Side-chain replacements in a minibinder against nuclear transport factor 2

Target, nuclear transport factor 2 from Hydroidolina: MDLQTAEAVAIAFCNHYYGMFDTDRSSLASLFYESSLMKFEGDTKIGVEAIMKKLLELPFKVVKHIPTTVDGQPTIDNGVLITVNGQLKTDDDPPHAFSEMFHLKNSGGGWIILNNAFRLSIHNS

Starting binder, 67 residues: QKKKSAIQELFSYLFKLLAKGEEKSAEILESLKKEAEKKFKEEPPNKPRVYLMMRAIEILLDKAKNQ

Backbone model:
């Protein structure tokens, strides 16, 4: 996969992922696989079931992701490494900076998330 | 499930289109660009994400023209 394609995939993915997350995050289950690994603020979740439980138990009613930078690069496994920085708005809380990473792989003409990492910058404010 | 907006359908369309690994024609990409420009004007709360989509389309158009 060339660099231009990886950049476009990263952007398209982020619009899709955060759009679905912010409207109905239960719909994200189809993007994860049985061996997918998420690190959420240092906690490790493995597999679609554990990952979705973590996302669905997050303690907010309204959420909005505002990506400010989206970077994508090809990986040797014909995937895309995606890094995102932006602002996260939950309920009536002040916005917080976040960083997130995804490793996407094309599997049978669909995208799957192999790896994800998410961090808020709440400790440094 | 919640009712998906037209803008969310557009975002998902581009993402799924890129999964197929086929070269995208300039005509399809120009059509998507026009739709994104329309959404940029009509839906101010979506401007940051529509801007990102327009950037992705321009990247793909540049690739198609240089191939």
């Amino acid at each position: 996969m060339d660099l231009q394609t990886a950049e476009a995939v990263a952007i398209a993915f982020c619009n899709h992922y955060y759009g679905m997350f912010d409207t109905d995050r239960s719909s994200l289950a189809s993007l994860f696989y049985e061996s997918s690994l998420m690190k959420f603020e240092g906690d490790t979740k493995i597999g679609v079931e554990a990952i979705m439980k973590k996302l669905l138990e997050l303690p907010f009613k309204v959420v909005k992701h505002i990506p400010t930078t989206v970077d994508g690069q090809p990986t040797i496994d014909n995937g895309v490494l995606i890094t995102v920085n932006g602002q996260l708005k939950t309920d009536d809380d002040p916005p917080h900076a976040f960083s997130e990473m995804f490793h996407l792989k094309n599997s049978g003409g669909g995208w799957i998330i192999l790896n994800n990492a998410f961090r808020l910058s709440i400790h440094n404010s | 499930q919640k009712k998906k907006s037209a803008i969310q359908e557009l975002f998902s369309y581009l993402f799924k289109l890129l999964a197929k690994g086929e070269e995208k024609s300039a005509e399809i990409l120009e059509s998507l660009k026009k739709e994104a420009e329309k959404k940029f004007k009509e839906e101010p709360p979506n401007k940051p994400r529509v801007y990102l989509m327009m950037r992705a389309i321009e990247i793909l158009l540049d690739k198609a023209k240089n191939q």

The site spans a helical stretch of the target from Gln4 to Met20, along with nearby strand and loop residues such as Asn106 and Trp111. The binder faces it with helices 1 and 3. All structures here are computed, and every binding outcome is inferred from them without any measurement.

Each mutant is built on and compared with the working design, the best so far. Replaced residues belong to the binder, and the partners they touch belong to the target.

1. In helix 3, Met53 grazes Ile11 and Asn15, and Leu60 rests on Ala8. What follows from M53L with L60M?

Prediction: The pair is expected to reduce affinity, so the starting binder stays. No reliable bound arrangement emerges. Both positions remain hydrophobic, which suggests that shape matters at one or both.

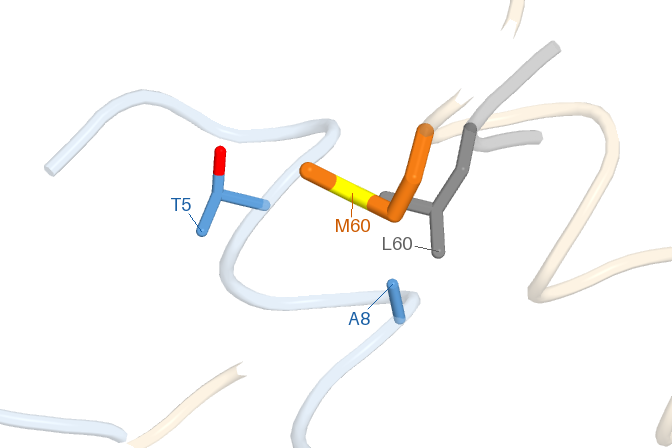
L60M beside target Thr5 and Ala8, with the old side chain gray, the new one orange and target residues blue. These views use one predicted model apiece and draw its polar contacts as dashes; a bond that most other predictions lack is treated as absent in the text.

2. Also in helix 3, Pro48 has no lasting partner, while Leu52 brushes Ile11, Asn15, Pro67 and Val70. How does P48S with L52N fare?

Prediction: This mutant is expected to enhance affinity and becomes the working design. Ser48 has no regular partner either, and Asn52 only skims Ile11. Binder Arg49 even loses its salt bridge to Asp22 and its backbone-mediated hydrogen bonds with Asn15 and His65. The contacts do not explain the gain.

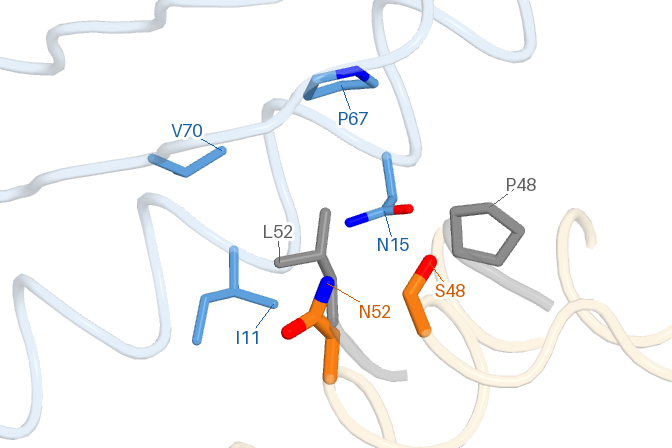
L52N and P48S, with target Ile11, Asn15, Pro67 and Val70.

3. Phe15 of helix 1 nestles among Ala12, Phe13, His16, Leu104 and Trp111, and its backbone hydrogen-bonds to Trp111. Leu60 lies against Ala8. What do F15Y and L60I do?

Prediction: They are expected to reduce affinity sharply, leaving no credible complex. Tyrosine may force a hydroxyl into a largely nonpolar pocket, though isoleucine's branching near the backbone could also disturb helix 3.

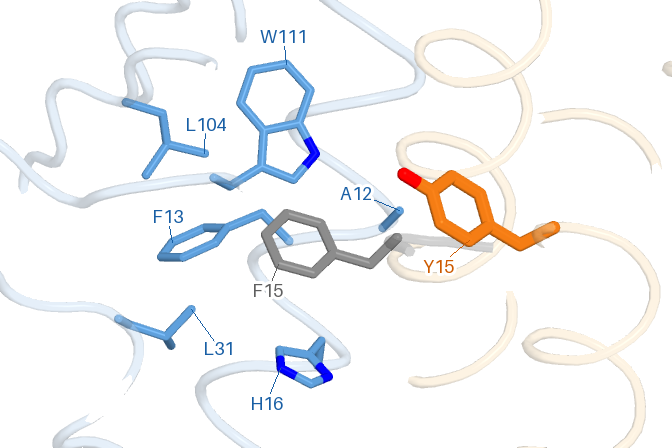
F15Y laid onto the earlier design's pose, among target Ala12, Phe13, His16, Leu31, Leu104 and Trp111.

4. With Phe15 in that pocket and Asn52 lightly touching Ile11, what is the effect of F15W and N52L?

Prediction: The mutant is expected to reduce affinity. Trp15 keeps the ring's neighbors and reaches Val9, but loses the backbone hydrogen bond to Trp111. Binder Ala19 now makes one there instead, giving up Asn106 and Gly110, while Leu52 leans on Pro67 and Val70. The larger ring may shift helix 1, but undoing L52N could also be responsible.

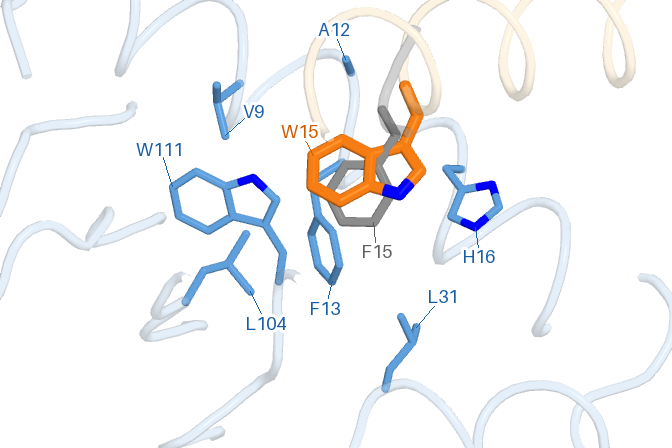
F15W with target Val9, Ala12, Phe13, His16, Leu104 and Trp111.

5. Suppose F15Y, in the pocket by Trp111, is paired with L60K, where leucine covers Ala8. What happens?

Prediction: The combination is expected to reduce affinity greatly, and no dependable binding mode appears. The hydroxyl is again a suspect, but so is a charge facing Ala8's methyl group.

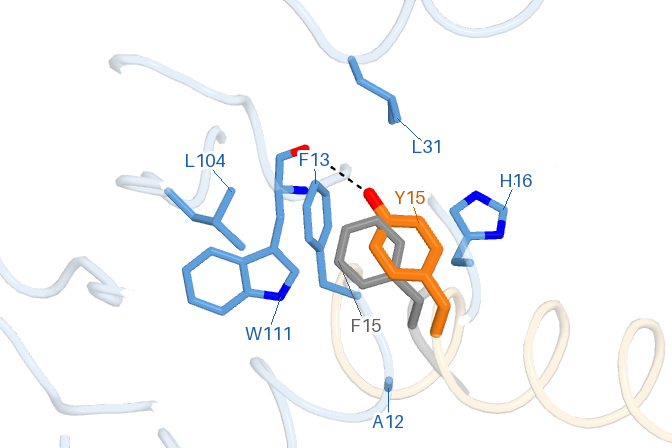
F15Y near target Ala12, Phe13, His16, Leu104 and Trp111.

6. Ala19 of helix 1 sits against Gly110 and Trp111, with a backbone hydrogen bond to Asn106. Arg49 of helix 3 hydrogen-bonds to Asn15. What about A19L with R49N?

Prediction: These replacements are expected to reduce affinity steeply, with the binder's placement left uncertain. Leucine may be too bulky so near the target's backbone, although shortening Arg49 could contribute.

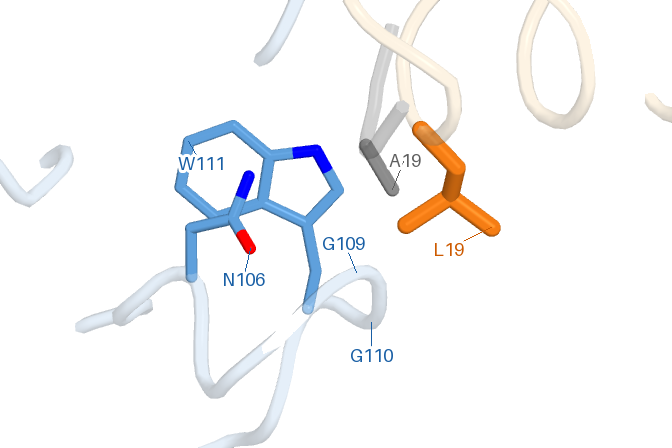
A19L beside target Asn106, Gly109, Gly110 and Trp111.

7. Ser12 of helix 1 hydrogen-bonds to His16, and Ala56 of helix 3 meets Ile11. How do S12I and A56F affect binding?

Prediction: Together they are expected to reduce affinity by a wide margin, and no convincing complex forms. Isoleucine lacks serine's hydroxyl, and a phenyl ring may not fit where a methyl sat. Either could account for the loss.

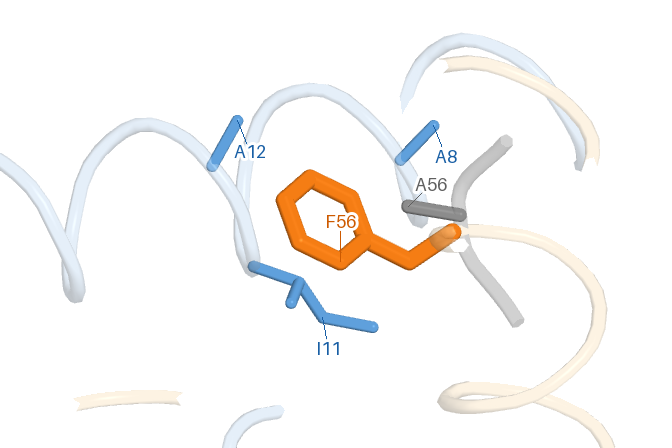
A56F facing target Ala8, Ile11 and Ala12.

8. Ala19 touches Asn106, Gly110 and Trp111. What does A19G do alone?

Prediction: This single replacement is expected to reduce affinity drastically, and the binder finds no well-defined position. Glycine removes the methyl group and favors helices less, so alanine probably supplies close packing, a steady backbone, or both.

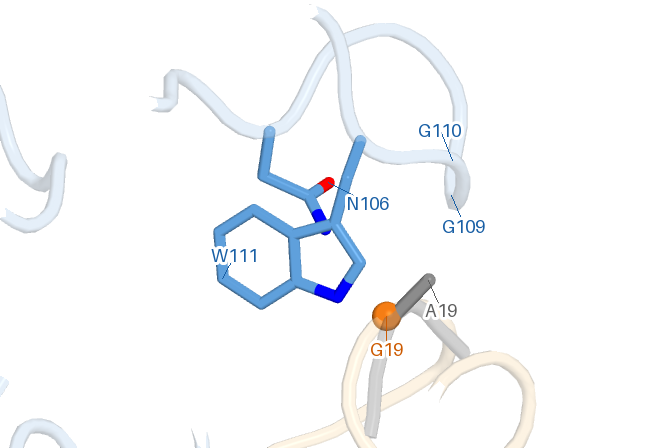
A19G with target Asn106, Gly109, Gly110 and Trp111.

9. Along helix 1, Phe11 lies on Asn15 and Leu18 on Val9. What comes of F11Q with L18A?

Prediction: The mutant is expected to reduce affinity strongly and has no trustworthy bound structure. Alanine may be too short to cover Val9, though its effect cannot be separated from the glutamine's.

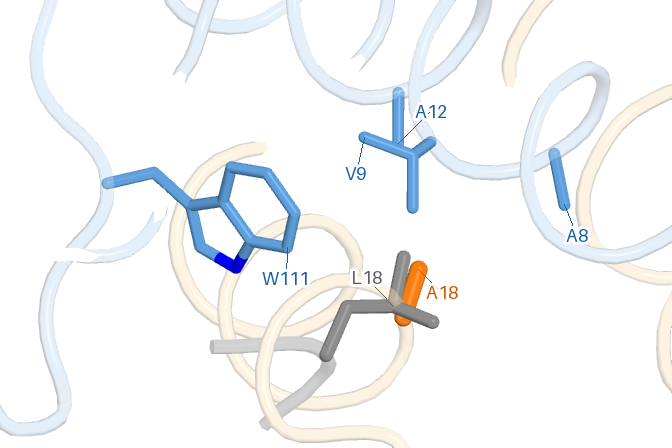
L18A near target Ala8, Val9, Ala12 and Trp111.

10. Phe15 occupies the pocket by Trp111, and Leu18 contacts Val9. How does F15W with L18S compare?

Prediction: It is expected to reduce affinity severely, with docking unresolved. Trp15 still allowed a complex in mutant 4, which points tentatively to the small, polar Ser18 as a poor partner for Val9.

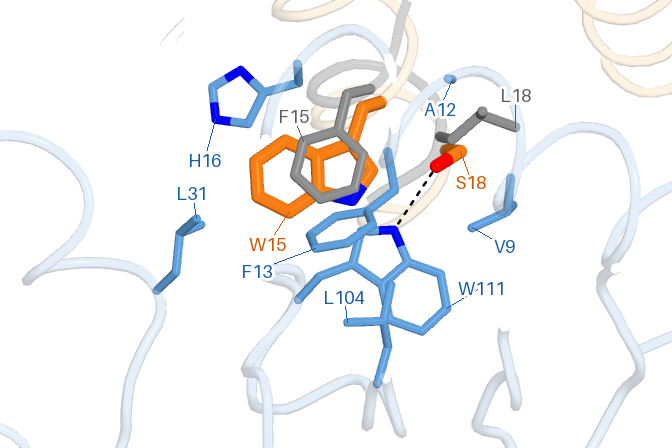
F15W and L18S, with target Val9, Ala12, Phe13, His16 and Trp111.

11. Phe11 rests on Asn15, and Ala19 on Gly110 and Trp111. What results from F11A and A19Q?

Prediction: The pair is expected to reduce affinity heavily, and no clear interface is obtained. Glutamine may crowd the target's loop, while alanine may fall short of Asn15.

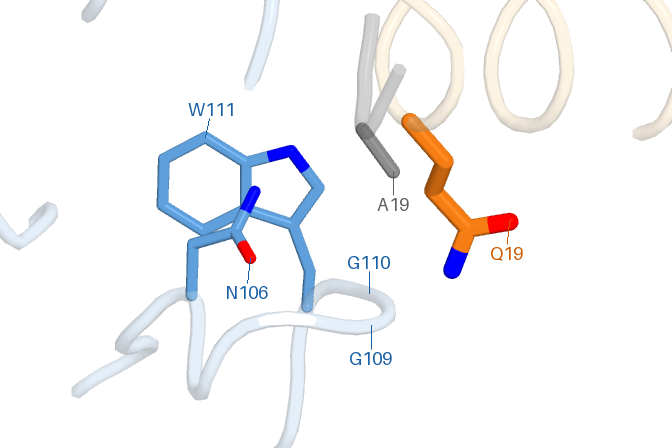
A19Q against target Asn106, Gly109, Gly110 and Trp111.

12. Phe11 presses its ring against Asn15. What does F11N do by itself?

Prediction: It is expected to leave affinity about unchanged, and Phe11 is retained. Asn11 still packs against Asn15 and hydrogen-bonds to it and to the backbone of Ala12. Binder Arg49 also regains its salt bridge to Asp22 and its backbone hydrogen bond to Asn15. Polar contacts seem to compensate for the ring, casting more suspicion on the accompanying replacements in mutants 9 and 11.

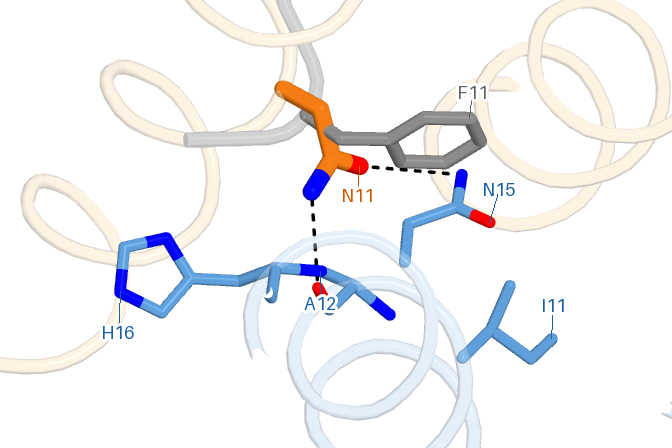
F11N with target Ile11, Ala12, Asn15 and His16.

13. Lys2, in the binder's opening loop, touches Thr23 and hydrogen-bonds to its backbone. Lys63 of helix 3 forms a salt bridge with Asp2. What do K2R and K63Y bring?

Prediction: They are expected to reduce affinity substantially, and the model cannot place the binder with confidence. Arginine preserves a positive charge whereas tyrosine does not, so losing the pairing with Asp2 is the likelier cause.

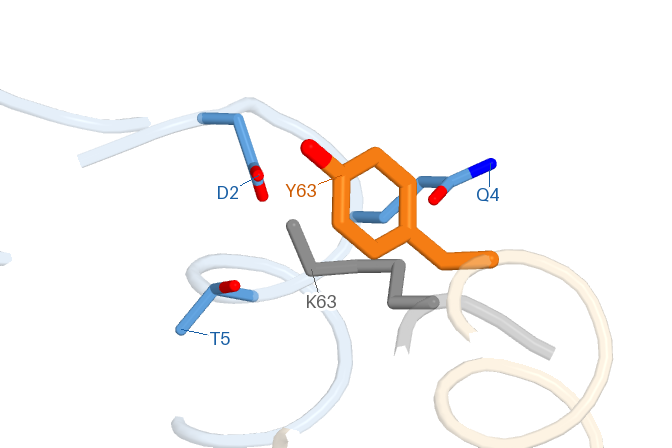
K63Y near target Asp2, Gln4 and Thr5.

14. Leu14 of helix 1 covers Ala12, and Arg55 of helix 3 makes a salt bridge with Glu7. How does L14Q with R55E turn out?

Prediction: This mutant is expected to reduce affinity dramatically, yielding no reliable complex. Glu55 would probably repel Glu7, and Gln14 would put a polar group on a nonpolar spot. Either or both may matter.

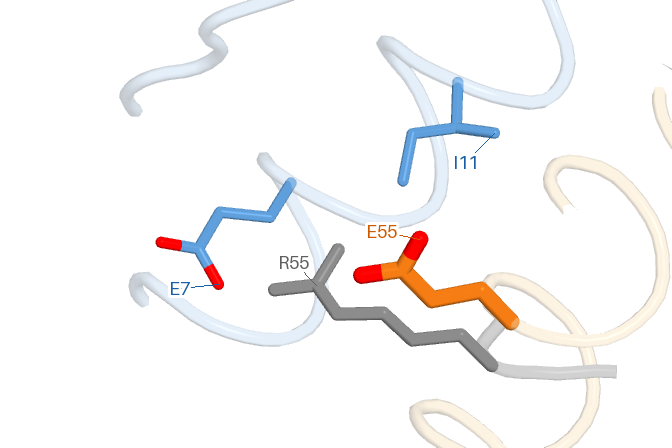
R55E opposite target Glu7 and Ile11.

15. Phe11 contacts Asn15, while Ala19 adjoins Asn106, Gly110 and Trp111. What is the outcome of F11L with A19N?

Prediction: The replacements are expected to reduce affinity considerably, with no settled bound position. Since position 11 has tolerated one change and position 19 none, crowding by Asn19 is the more plausible explanation.

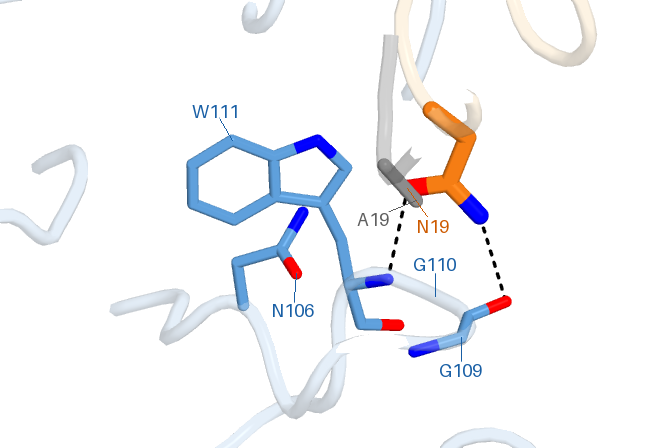
A19N next to target Asn106, Gly109, Gly110 and Trp111.

16. Glu22, in a binder loop, makes no persistent contact with the target. What does E22D do?

Prediction: It is expected to enhance affinity and is carried into the working design. The new aspartate also lacks a steady partner, but binder Gln8 gains a hydrogen bond to the backbone of His16. The shorter side chain may act indirectly through the loop, though the contacts do not show how.

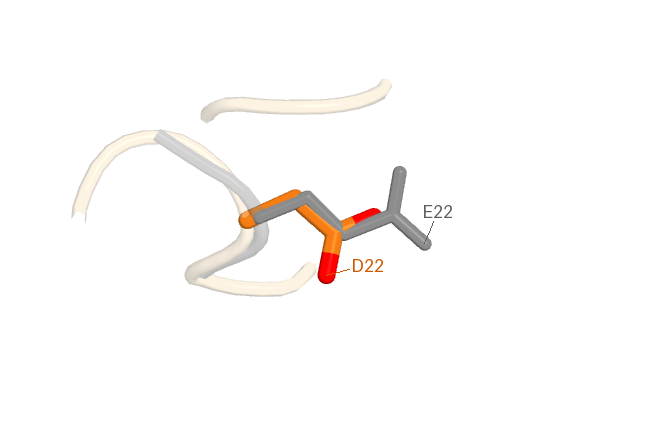
E22D, with no target residue close enough to be drawn.

17. Gln8 of helix 1 has that hydrogen bond to His16 and rests on Gly19, while Arg49 now only grazes Asn15. What follows from Q8L with R49E?

Prediction: The pair is expected to enhance affinity greatly and becomes the working design. Leu8 packs against His16, Gly19 and Met20, whereas Glu49 has no stable partner. Binder Asn52 and Arg55 also settle onto Ile11. Nonpolar packing by leucine is a plausible source of the gain, but neither replacement is tested alone.

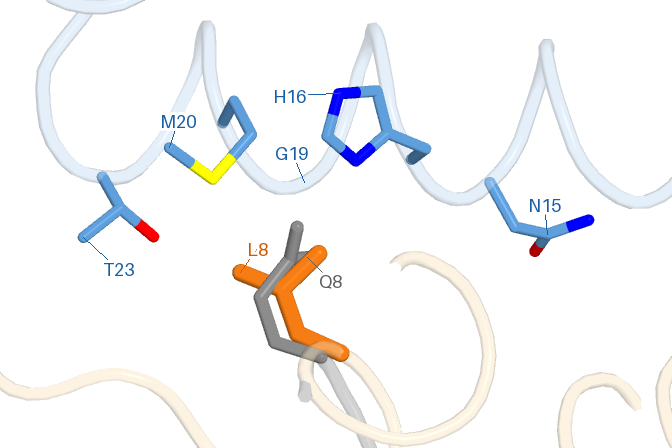
Q8L with target Asn15, His16, Gly19, Met20 and Thr23.

The best design combines P48S, L52N, E22D, Q8L and R49E. Its interface is modelled with confidence, and it is predicted to bind far better than the starting binder.

Final binder: QKKKSAILELFSYLFKLLAKGDEKSAEILESLKKEAEKKFKEEPPNKSEVYNMMRAIEILLDKAKNQ

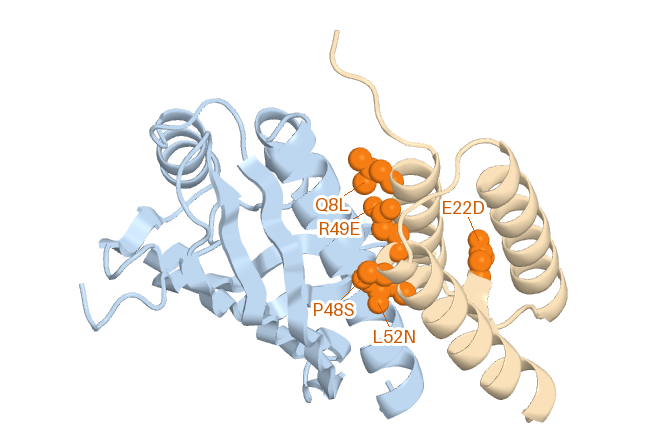
The whole final complex, with the target pale blue, the binder pale orange and side chains that differ from the start as orange spheres.

For this target, the predictions favor a mostly nonpolar face on helix 1. Binder Phe15 fills the pocket by target Phe13, Leu104 and Trp111, and binder Ala19 fits against the target's Gly110 and Trp111. Leucines at binder positions 8, 14 and 18 cover target Met20, Ala12 and Val9, respectively, while binder Ser12 offers a hydroxyl to target His16. Position 11 accepts phenylalanine or asparagine.

On helix 3, the predictions favor keeping Ala56 small against target Ile11 and Leu60 over target Ala8, with positive charges at 55 and 63 facing target Glu7 and Asp2. Binder Asp22, Ser48, Glu49 and Asn52 belong to the favored design despite little direct contact.

They argue against glycine or larger side chains at 19, tyrosine or tryptophan at 15, small residues at 18, bulk at 56 and loss of either salt bridge. Of these cautions, only glycine at 19 rests on an isolated replacement; the others are inferred from pairs.